Side-chain substitutions in a minibinder against transcription-repair coupling factor

A phenylalanine near the end of a target helix offered a broad aromatic face at one side of the binding site. The target was transcription-repair coupling factor, possibly a single domain of it, and the binder was a helical miniprotein of 77 residues. All structures and effects on binding described here were predicted by computer, not measured in a laboratory.

Target sequence: MSYTYLTAQQLAEKIQYDARTIRNQMKDSIFIEGVHYIRPFGGRKILFVWERIETEMLKFTGLSMDALQ

Starting binder sequence: SRLERQIEKVRRAAPPELREDVERFLEVVRRSGLSEIKKLWSLFLAYLALERLAAGEISAEKVARILRKRIEHIRAQ

In silico complex, binder last:
Amino acid sequence: MSYTYLTAQQLAEKIQYDARTIRNQMKDSIFIEGVHYIRPFGGRKILFVWERIETEMLKFTGLSMDALQ
Amino acid sequence: SRLERQIEKVRRAAPPELREDVERFLEVVRRSGLSEIKKLWSLFLAYLALERLAAGEISAEKVARILRKRIEHIRAQ
């Protein structure tokens, strides 16, 4: 399975949200490193794993992000 | 409605010690001027936090703090 890796800005665009809010939500530690996001260089840079986030949103809503629009 | 269905899902996931914090959060989301997708995203994150609590991965105090931060953020919009 090939994963789609998104910056906070790219994730925000997919869910029609602002990137600042997404970055603040990372600070809450709700998302799990290695599951919902990775640090590809071991530093501050993070990439969200879209398919993992989408799967959990589908479980919550029963609908894809596209259907919620 | 879809929003009310997801609100109820979050409410039902709340343990007794978080009932007041969860209810306040849900009311703030419902009354907010956020778009429906932003409301659903906020509810999703709260639900995910409650699932981690139920799995023993984070504390109820941590979840309460997360919910209060979300309330403050939404009210500042």

In the starting model, binder Gln6, Lys9 and Val10 on helix 1 and Leu43, Phe44 and Tyr47 on helix 3 surrounded that ring, target Phe60. Helix 3 also laid Trp41 and Leu45 against target Phe31 and its neighbours, while Lys69 on helix 4 formed a salt bridge with target Asp28. Each design introduced substitutions into the parent, meaning the best binder so far.

The first design changed leucine 40 to isoleucine, leucine 45 to valine, glutamate 57 to serine and arginine 70 to histidine. Following these substitutions, it was predicted to bind less tightly. In the parent, helix 3 residues Leu40 and Leu45 had rested on target Leu68 and on Gln25 and Phe31, respectively; the other two positions only grazed the target. The variant could not be placed reliably, though two beta-branched side chains may have suited the helix poorly. The parent stayed.

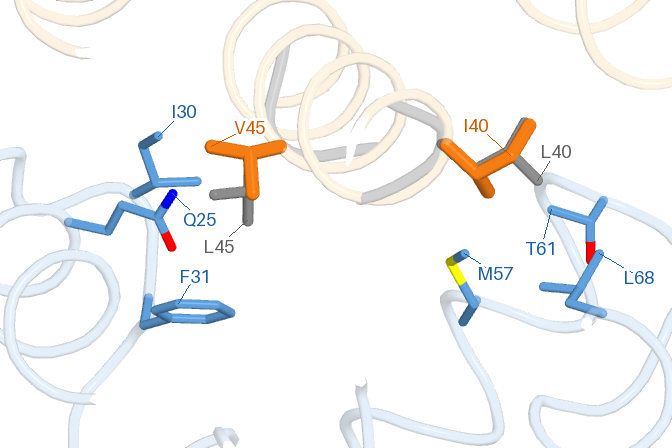
Leucine 45 to valine and leucine 40 to isoleucine, overlaid on the parent's pose near target Gln25, Phe31 and Leu68, with old side chains gray, new ones orange and target residues blue. These views use one predicted model apiece and draw its polar contacts as dashes; the text goes by what most predictions agree on, which may be fewer bonds.

The second design changed glutamine 6 to phenylalanine, leucine 43 to asparagine, phenylalanine 44 to leucine and arginine 70 to lysine. Its predicted affinity fell far below the parent's, and it was dropped. Binder Gln6, Leu43 and Phe44 had all touched target Phe60. No trustworthy complex emerged, but a polar asparagine and a smaller leucine plausibly weakened the hydrophobic enclosure of that ring.

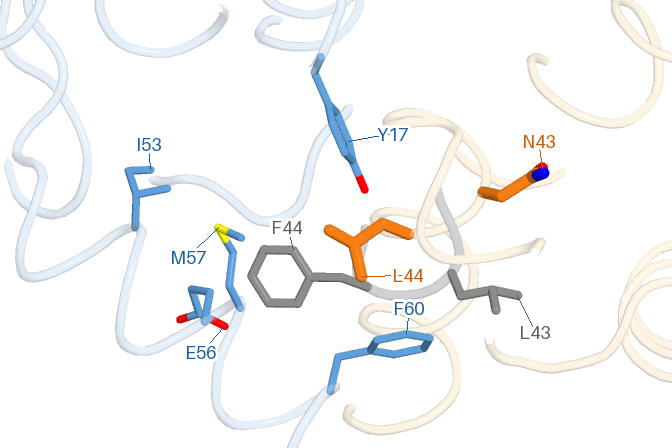
Phenylalanine 44 to leucine and leucine 43 to asparagine, beside target Glu56, Met57 and Phe60.

In the third design, isoleucine 37 to glutamine and serine 42 to aspartate, both on helix 3, improved predicted affinity. Binder Ile37 had lain against target Ile15 and Gln16, whereas Gln37 merely brushed Met57. Asp42, like the serine, hardly reached target Tyr17. The binder shifted, however, bringing its Trp41 onto target Trp50 and its Leu45 onto target Tyr17, which binder Lys38 and Trp41 left. The benefit may have come from this reseating, since the new side chains' own contacts did not explain it. This design became the parent.

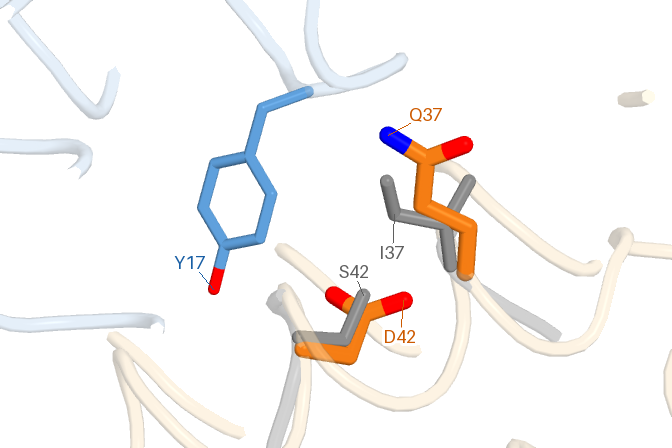
Isoleucine 37 to glutamine and serine 42 to aspartate with target Tyr17, the old binder overlaid on the new pose.

Following glutamine 6 to lysine and phenylalanine 44 to tryptophan, the fourth design was expected to bind less tightly. Binder Lys6 preserved the hydrogen bond to the backbone of target Phe60. Trp44 kept the packing against target Glu56, Met57 and Phe60 and added Phe31 and Ile53. The contacts thus gave no clear reason for the loss, although the larger ring may have been crowded. Neither substitution was kept.

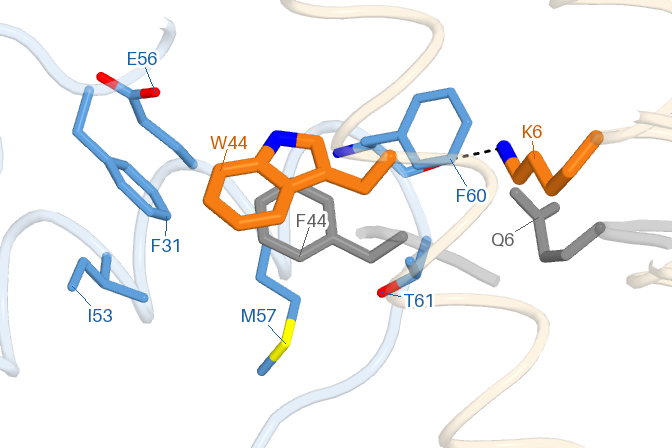
Phenylalanine 44 to tryptophan and glutamine 6 to lysine, among target Phe31, Ile53, Met57 and Phe60.

The fifth design changed glutamine 6 to alanine, lysine 38 to arginine, arginine 70 to glutamine and histidine 73 to glutamate. Its modelled affinity rose far above the parent's. Binder Ala6 lost a hydrogen bond but still touched target Phe60. On helix 3, Arg38 bonded to the backbone of target Gln16 and lay against Tyr17. On helix 4, Gln70 gave up the old arginine's bond to that backbone, instead bonding to target Tyr17 and touching Met26. Glu73 kept histidine's packing and added hydrogen bonds to target Thr21 and the Asp18 backbone. Carboxylates are good acceptors for hydroxyls and backbone amides, and the whole polar network probably helped, though no substitution could be credited alone. All four entered the new parent.

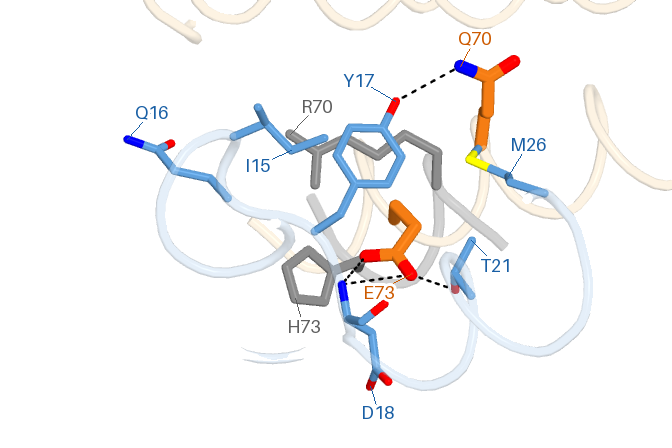
Histidine 73 to glutamate and arginine 70 to glutamine, near target Tyr17, Asp18, Thr21 and Met26.

In the sixth design, isoleucine 66 to valine and glutamine 70 to asparagine greatly weakened predicted affinity. Each removed one carbon from a helix 4 side chain. Val66 settled against target Asp28 and Ile30, where isoleucine had made only glancing contacts, but Asn70 lost both target Tyr17 and Met26. The shorter amide probably could not reach them. The parent stood.

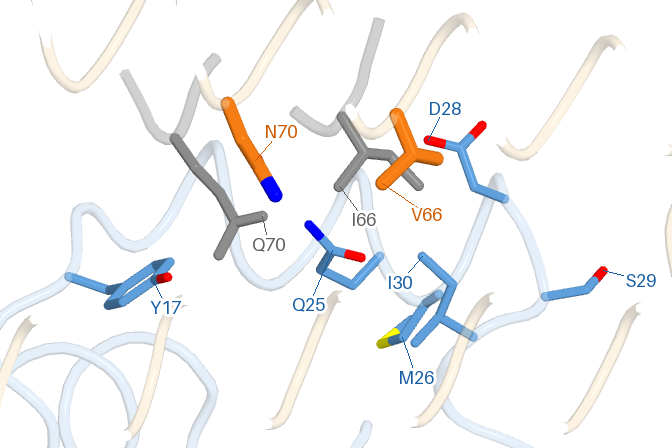
Isoleucine 66 to valine and glutamine 70 to asparagine, with target Tyr17, Met26, Asp28 and Ile30.

Following arginine 38 to glutamine, isoleucine 66 to methionine, glutamate 73 to aspartate and glutamine 77 to methionine, the seventh design was predicted to bind much less tightly and was discarded. Binder Gln38 lost the bond to target Gln16, and Asp73 held no lasting contact. The pose moved, with Met66 on target Ile30 and the binder's terminal residue still free. Shortening two hydrogen-bonding side chains was the likely cost.

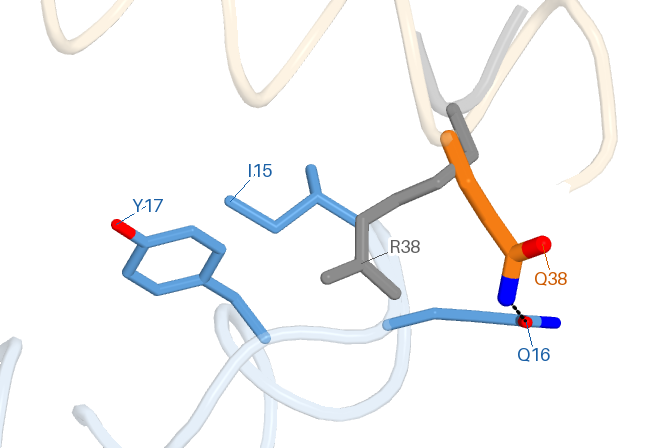
Arginine 38 to glutamine, beside target Ile15, Gln16 and Tyr17.

The eighth design changed tyrosine 47 to lysine, isoleucine 58 to valine, glutamine 70 to leucine and glutamine 77 to aspartate. Computed affinity was greatly diminished, so the parent remained. Binder Lys47 still met target Phe60 and Asp77 stayed free, but Val58 in the loop drew back from target Ser29. Leu70 had no amide to bond with target Tyr17, and binder Glu73 lost its bond to target Asp18, suggesting a loosened polar network.

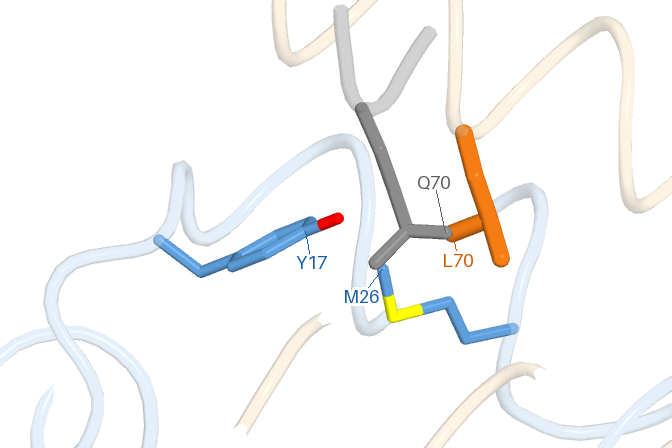
Glutamine 70 to leucine, near target Tyr17 and Met26.

In the ninth design, alanine 6 to glutamine and arginine 38 to lysine, both returns to starting residues, weakened predicted affinity. Binder Gln6 recovered its bond to the target Phe60 backbone, but Lys38 lost target Gln16 and kept only Tyr17. The binder shifted, and its Trp41 left target Trp50 and Met57. Arginine's broader hydrogen-bonding group may have helped hold the parent's pose. Neither reversal was adopted.

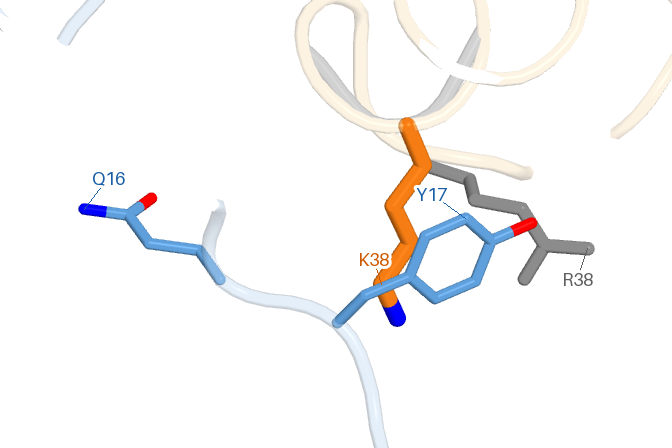
Arginine 38 to lysine with target Gln16 and Tyr17, the old binder overlaid on the new pose.

Following arginine 5 to alanine and isoleucine 58 to methionine, the tenth design was expected to bind less tightly. Position 5 on helix 1 had no stable contact either way. Met58 kept target Ser29 and added Ile30, yet binder Leu45 and Gln70 both lost target Met26. The longer loop side chain may have disturbed packing nearby. The parent was retained.

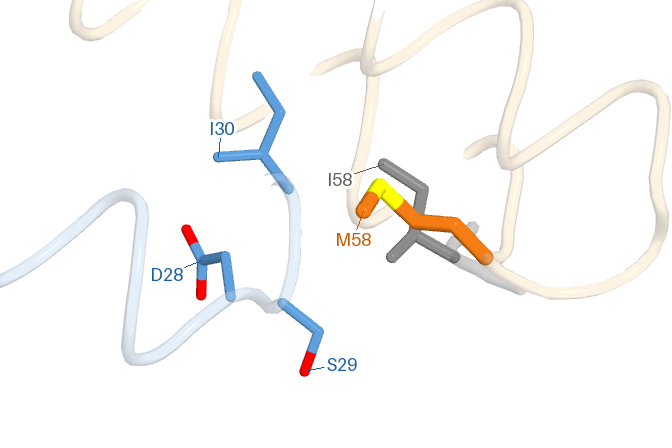
Isoleucine 58 to methionine, beside target Asp28, Ser29 and Ile30.

The eleventh design changed arginine 38 to lysine, tryptophan 41 to phenylalanine, glutamate 57 to arginine and isoleucine 58 to methionine. Its modelled affinity dropped steeply, and it was set aside. Binder Phe41 kept target Ile15 and Met57 and gained Tyr17 but lost Trp50 and Ile53, perhaps underfilling that hydrophobic patch. Lys38 again lacked the bond to target Gln16. In the binder's loop, Arg57 skimmed target Ile32 and Met58 stayed on target Ser29.

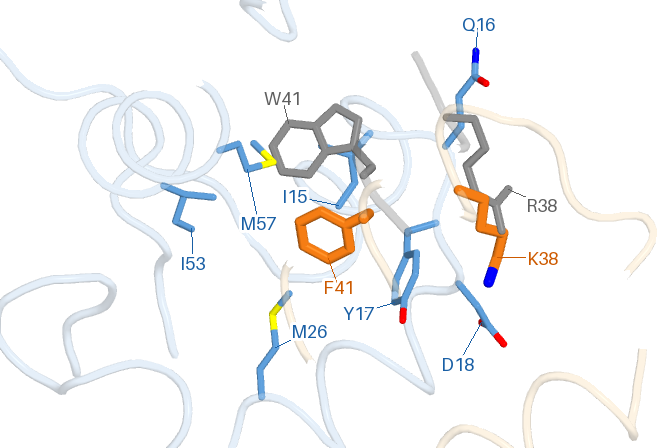
Tryptophan 41 to phenylalanine and arginine 38 to lysine, among target Ile15, Gln16, Tyr17, Ile53 and Met57.

In the twelfth design, alanine 6 to lysine, glutamine 37 to phenylalanine, aspartate 42 to glutamine and isoleucine 58 to valine sharply weakened predicted affinity. Lys6 bonded to the target Phe60 backbone, Phe37 pressed on target Met57, and Val58 kept target Ser29. However, Gln42 lacked the hydrogen bond that Asp42 made to target Tyr17 in this parent, and binder Arg38 also left that ring. Those losses may have outweighed the gains. The parent was unchanged.

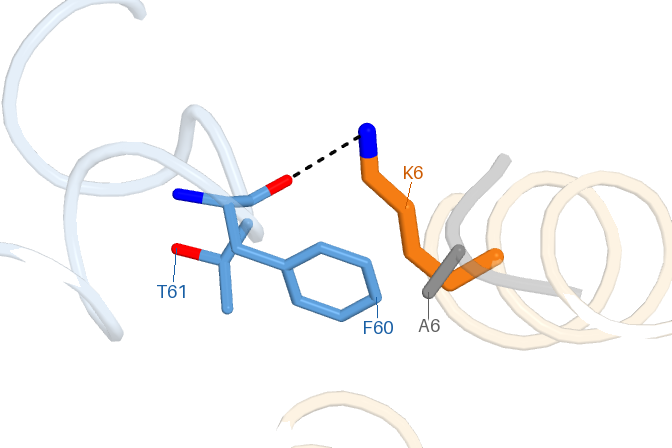
Alanine 6 to lysine, near target Phe60 and Thr61.

Following arginine 38 to lysine and isoleucine 58 to methionine alone, the thirteenth design was predicted to bind far less tightly and was not kept. Lys38 lost target Gln16, Met58 only grazed target Ser29 and Ile30, and binder Gln70 and Glu73 lost packing on target Met26 and Tyr17, respectively. Since this pair sufficed for a large predicted loss, the eleventh design's result could not be pinned on Phe41.

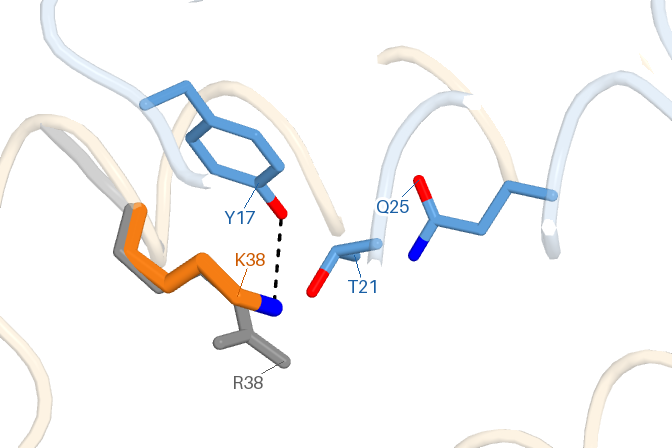
Arginine 38 to lysine with target Tyr17, Thr21 and Gln25, the old binder overlaid on the new pose.

The fourteenth design changed aspartate 42 to tyrosine, leucine 43 to asparagine, arginine 52 to glutamine and lysine 69 to tryptophan. Computed affinity was far below that of the parent, which stayed. Binder Arg52 had bonded to the target backbone at Ser29 and Ile30, while the other three had met target Tyr17, Phe60 and Gln25, respectively. With no dependable model of the new complex, the cause remained unresolved.

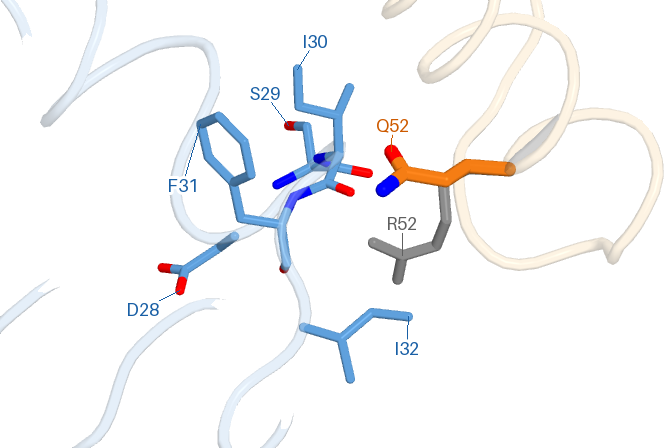
Arginine 52 to glutamine, overlaid on the parent's pose near target Ser29, Ile30 and Ile32.

In the fifteenth design, lysine 69 to tyrosine and glutamine 70 to valine weakened predicted affinity. Binder Tyr69 lay against target Gln25 as lysine had. Val70, short and nonpolar, lost the bond to target Tyr17 and scarcely reached Met26, again suggesting that this position needed both length and polarity. Both substitutions were dropped.

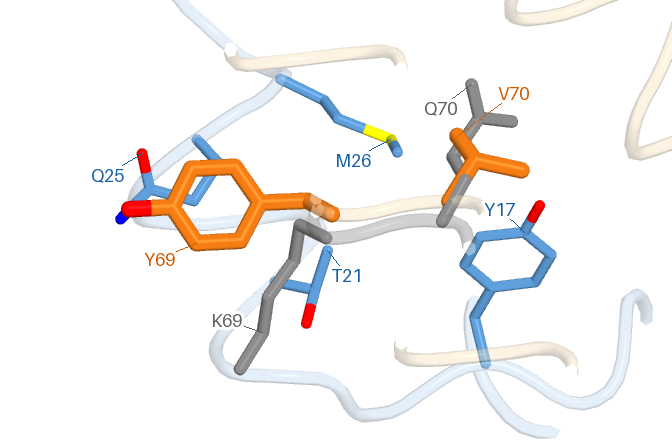
Glutamine 70 to valine and lysine 69 to tyrosine, with target Tyr17, Gln25 and Met26.

Following aspartate 42 to valine, phenylalanine 44 to methionine, leucine 45 to valine and isoleucine 66 to histidine, the sixteenth design was expected to bind much less tightly. Binder Met44 kept phenylalanine's partners, and His66 bonded to target Asp28. But Val42 could not bond to target Tyr17, Val45 lost target Tyr17 and Met26, and the pose shifted, taking binder Trp41 off target Trp50. Helix 3 probably sat less snugly. The parent remained.

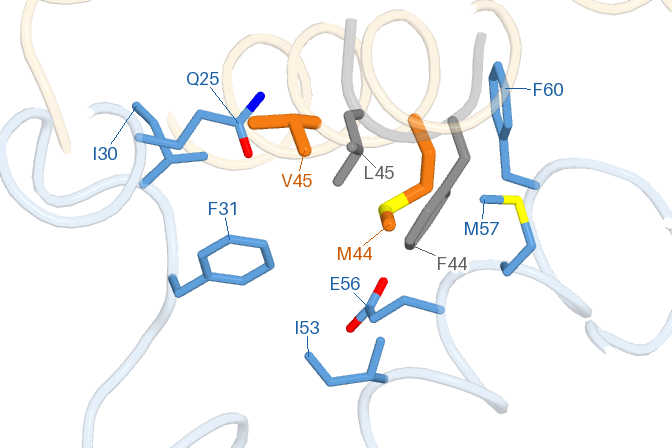
Leucine 45 to valine and phenylalanine 44 to methionine, among target Ile30, Phe31, Met57 and Phe60.

The seventeenth design changed leucine 40 to tyrosine, leucine 43 to proline, lysine 69 to methionine and glutamate 73 to leucine. Predicted affinity was diminished, and it did not replace the parent. Binder Tyr40 and Pro43 still touched target Thr61 and Phe60, respectively, and position 69 moved from target Gln25 to Thr21. Leu73 retained the packing on target Tyr17 and Asp18 but neither hydrogen bond. That loss, or proline straining helix 3, could have been responsible.

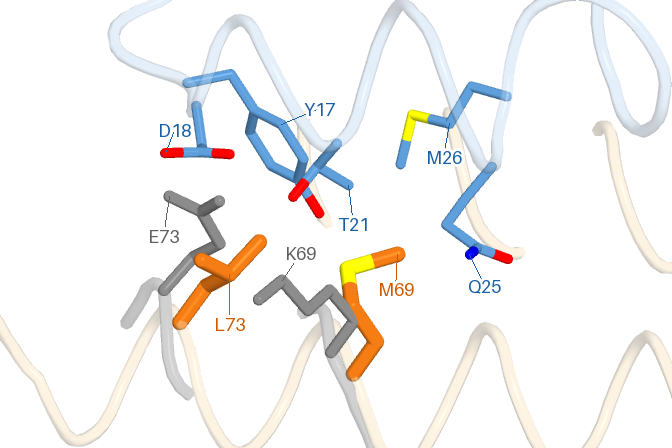
Glutamate 73 to leucine and lysine 69 to methionine, near target Tyr17, Asp18, Thr21 and Gln25.

The best binder overall was the fifth design, with a confidently modelled interface and predicted binding far better than at the start. It carried Gln37 and Asp42 from the third design alongside its own Ala6, Arg38, Gln70 and Glu73.

Final binder sequence: SRLERAIEKVRRAAPPELREDVERFLEVVRRSGLSEQRKLWDLFLAYLALERLAAGEISAEKVARILRKQIEEIRAQ

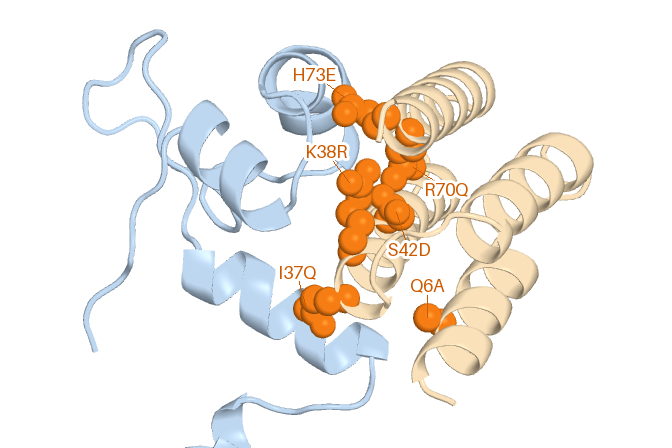
The whole final complex, with the target pale blue, the binder pale orange and side chains that differ from the start as orange spheres.

The predictions favored a hydrophobic centre on binder helix 3: tryptophan at 41 against target Ile15, Trp50, Ile53 and Met57, phenylalanine at 44 against target Met57 and Phe60, and leucine at 45 across target Tyr17, Met26, Ile30 and Phe31. Binder Ala6, Lys9, Val10, Leu43 and Tyr47 completed the enclosure of target Phe60. Around target Tyr17, they favored polar side chains of the proper reach, namely arginine at 38, aspartate at 42, glutamine at 70 and glutamate at 73. Binder Arg52 and Ile58 held the edge near target Ser29.

Because substitutions always came in groups, each preference remained an inference. Still, the predictions weighed against shorter or nonpolar replacements in the polar network, lysine at 38, asparagine at 43, valine at 45 and methionine at 58. They favored preserving the hydrogen bonds around target Tyr17 over adding bulk or contacts elsewhere.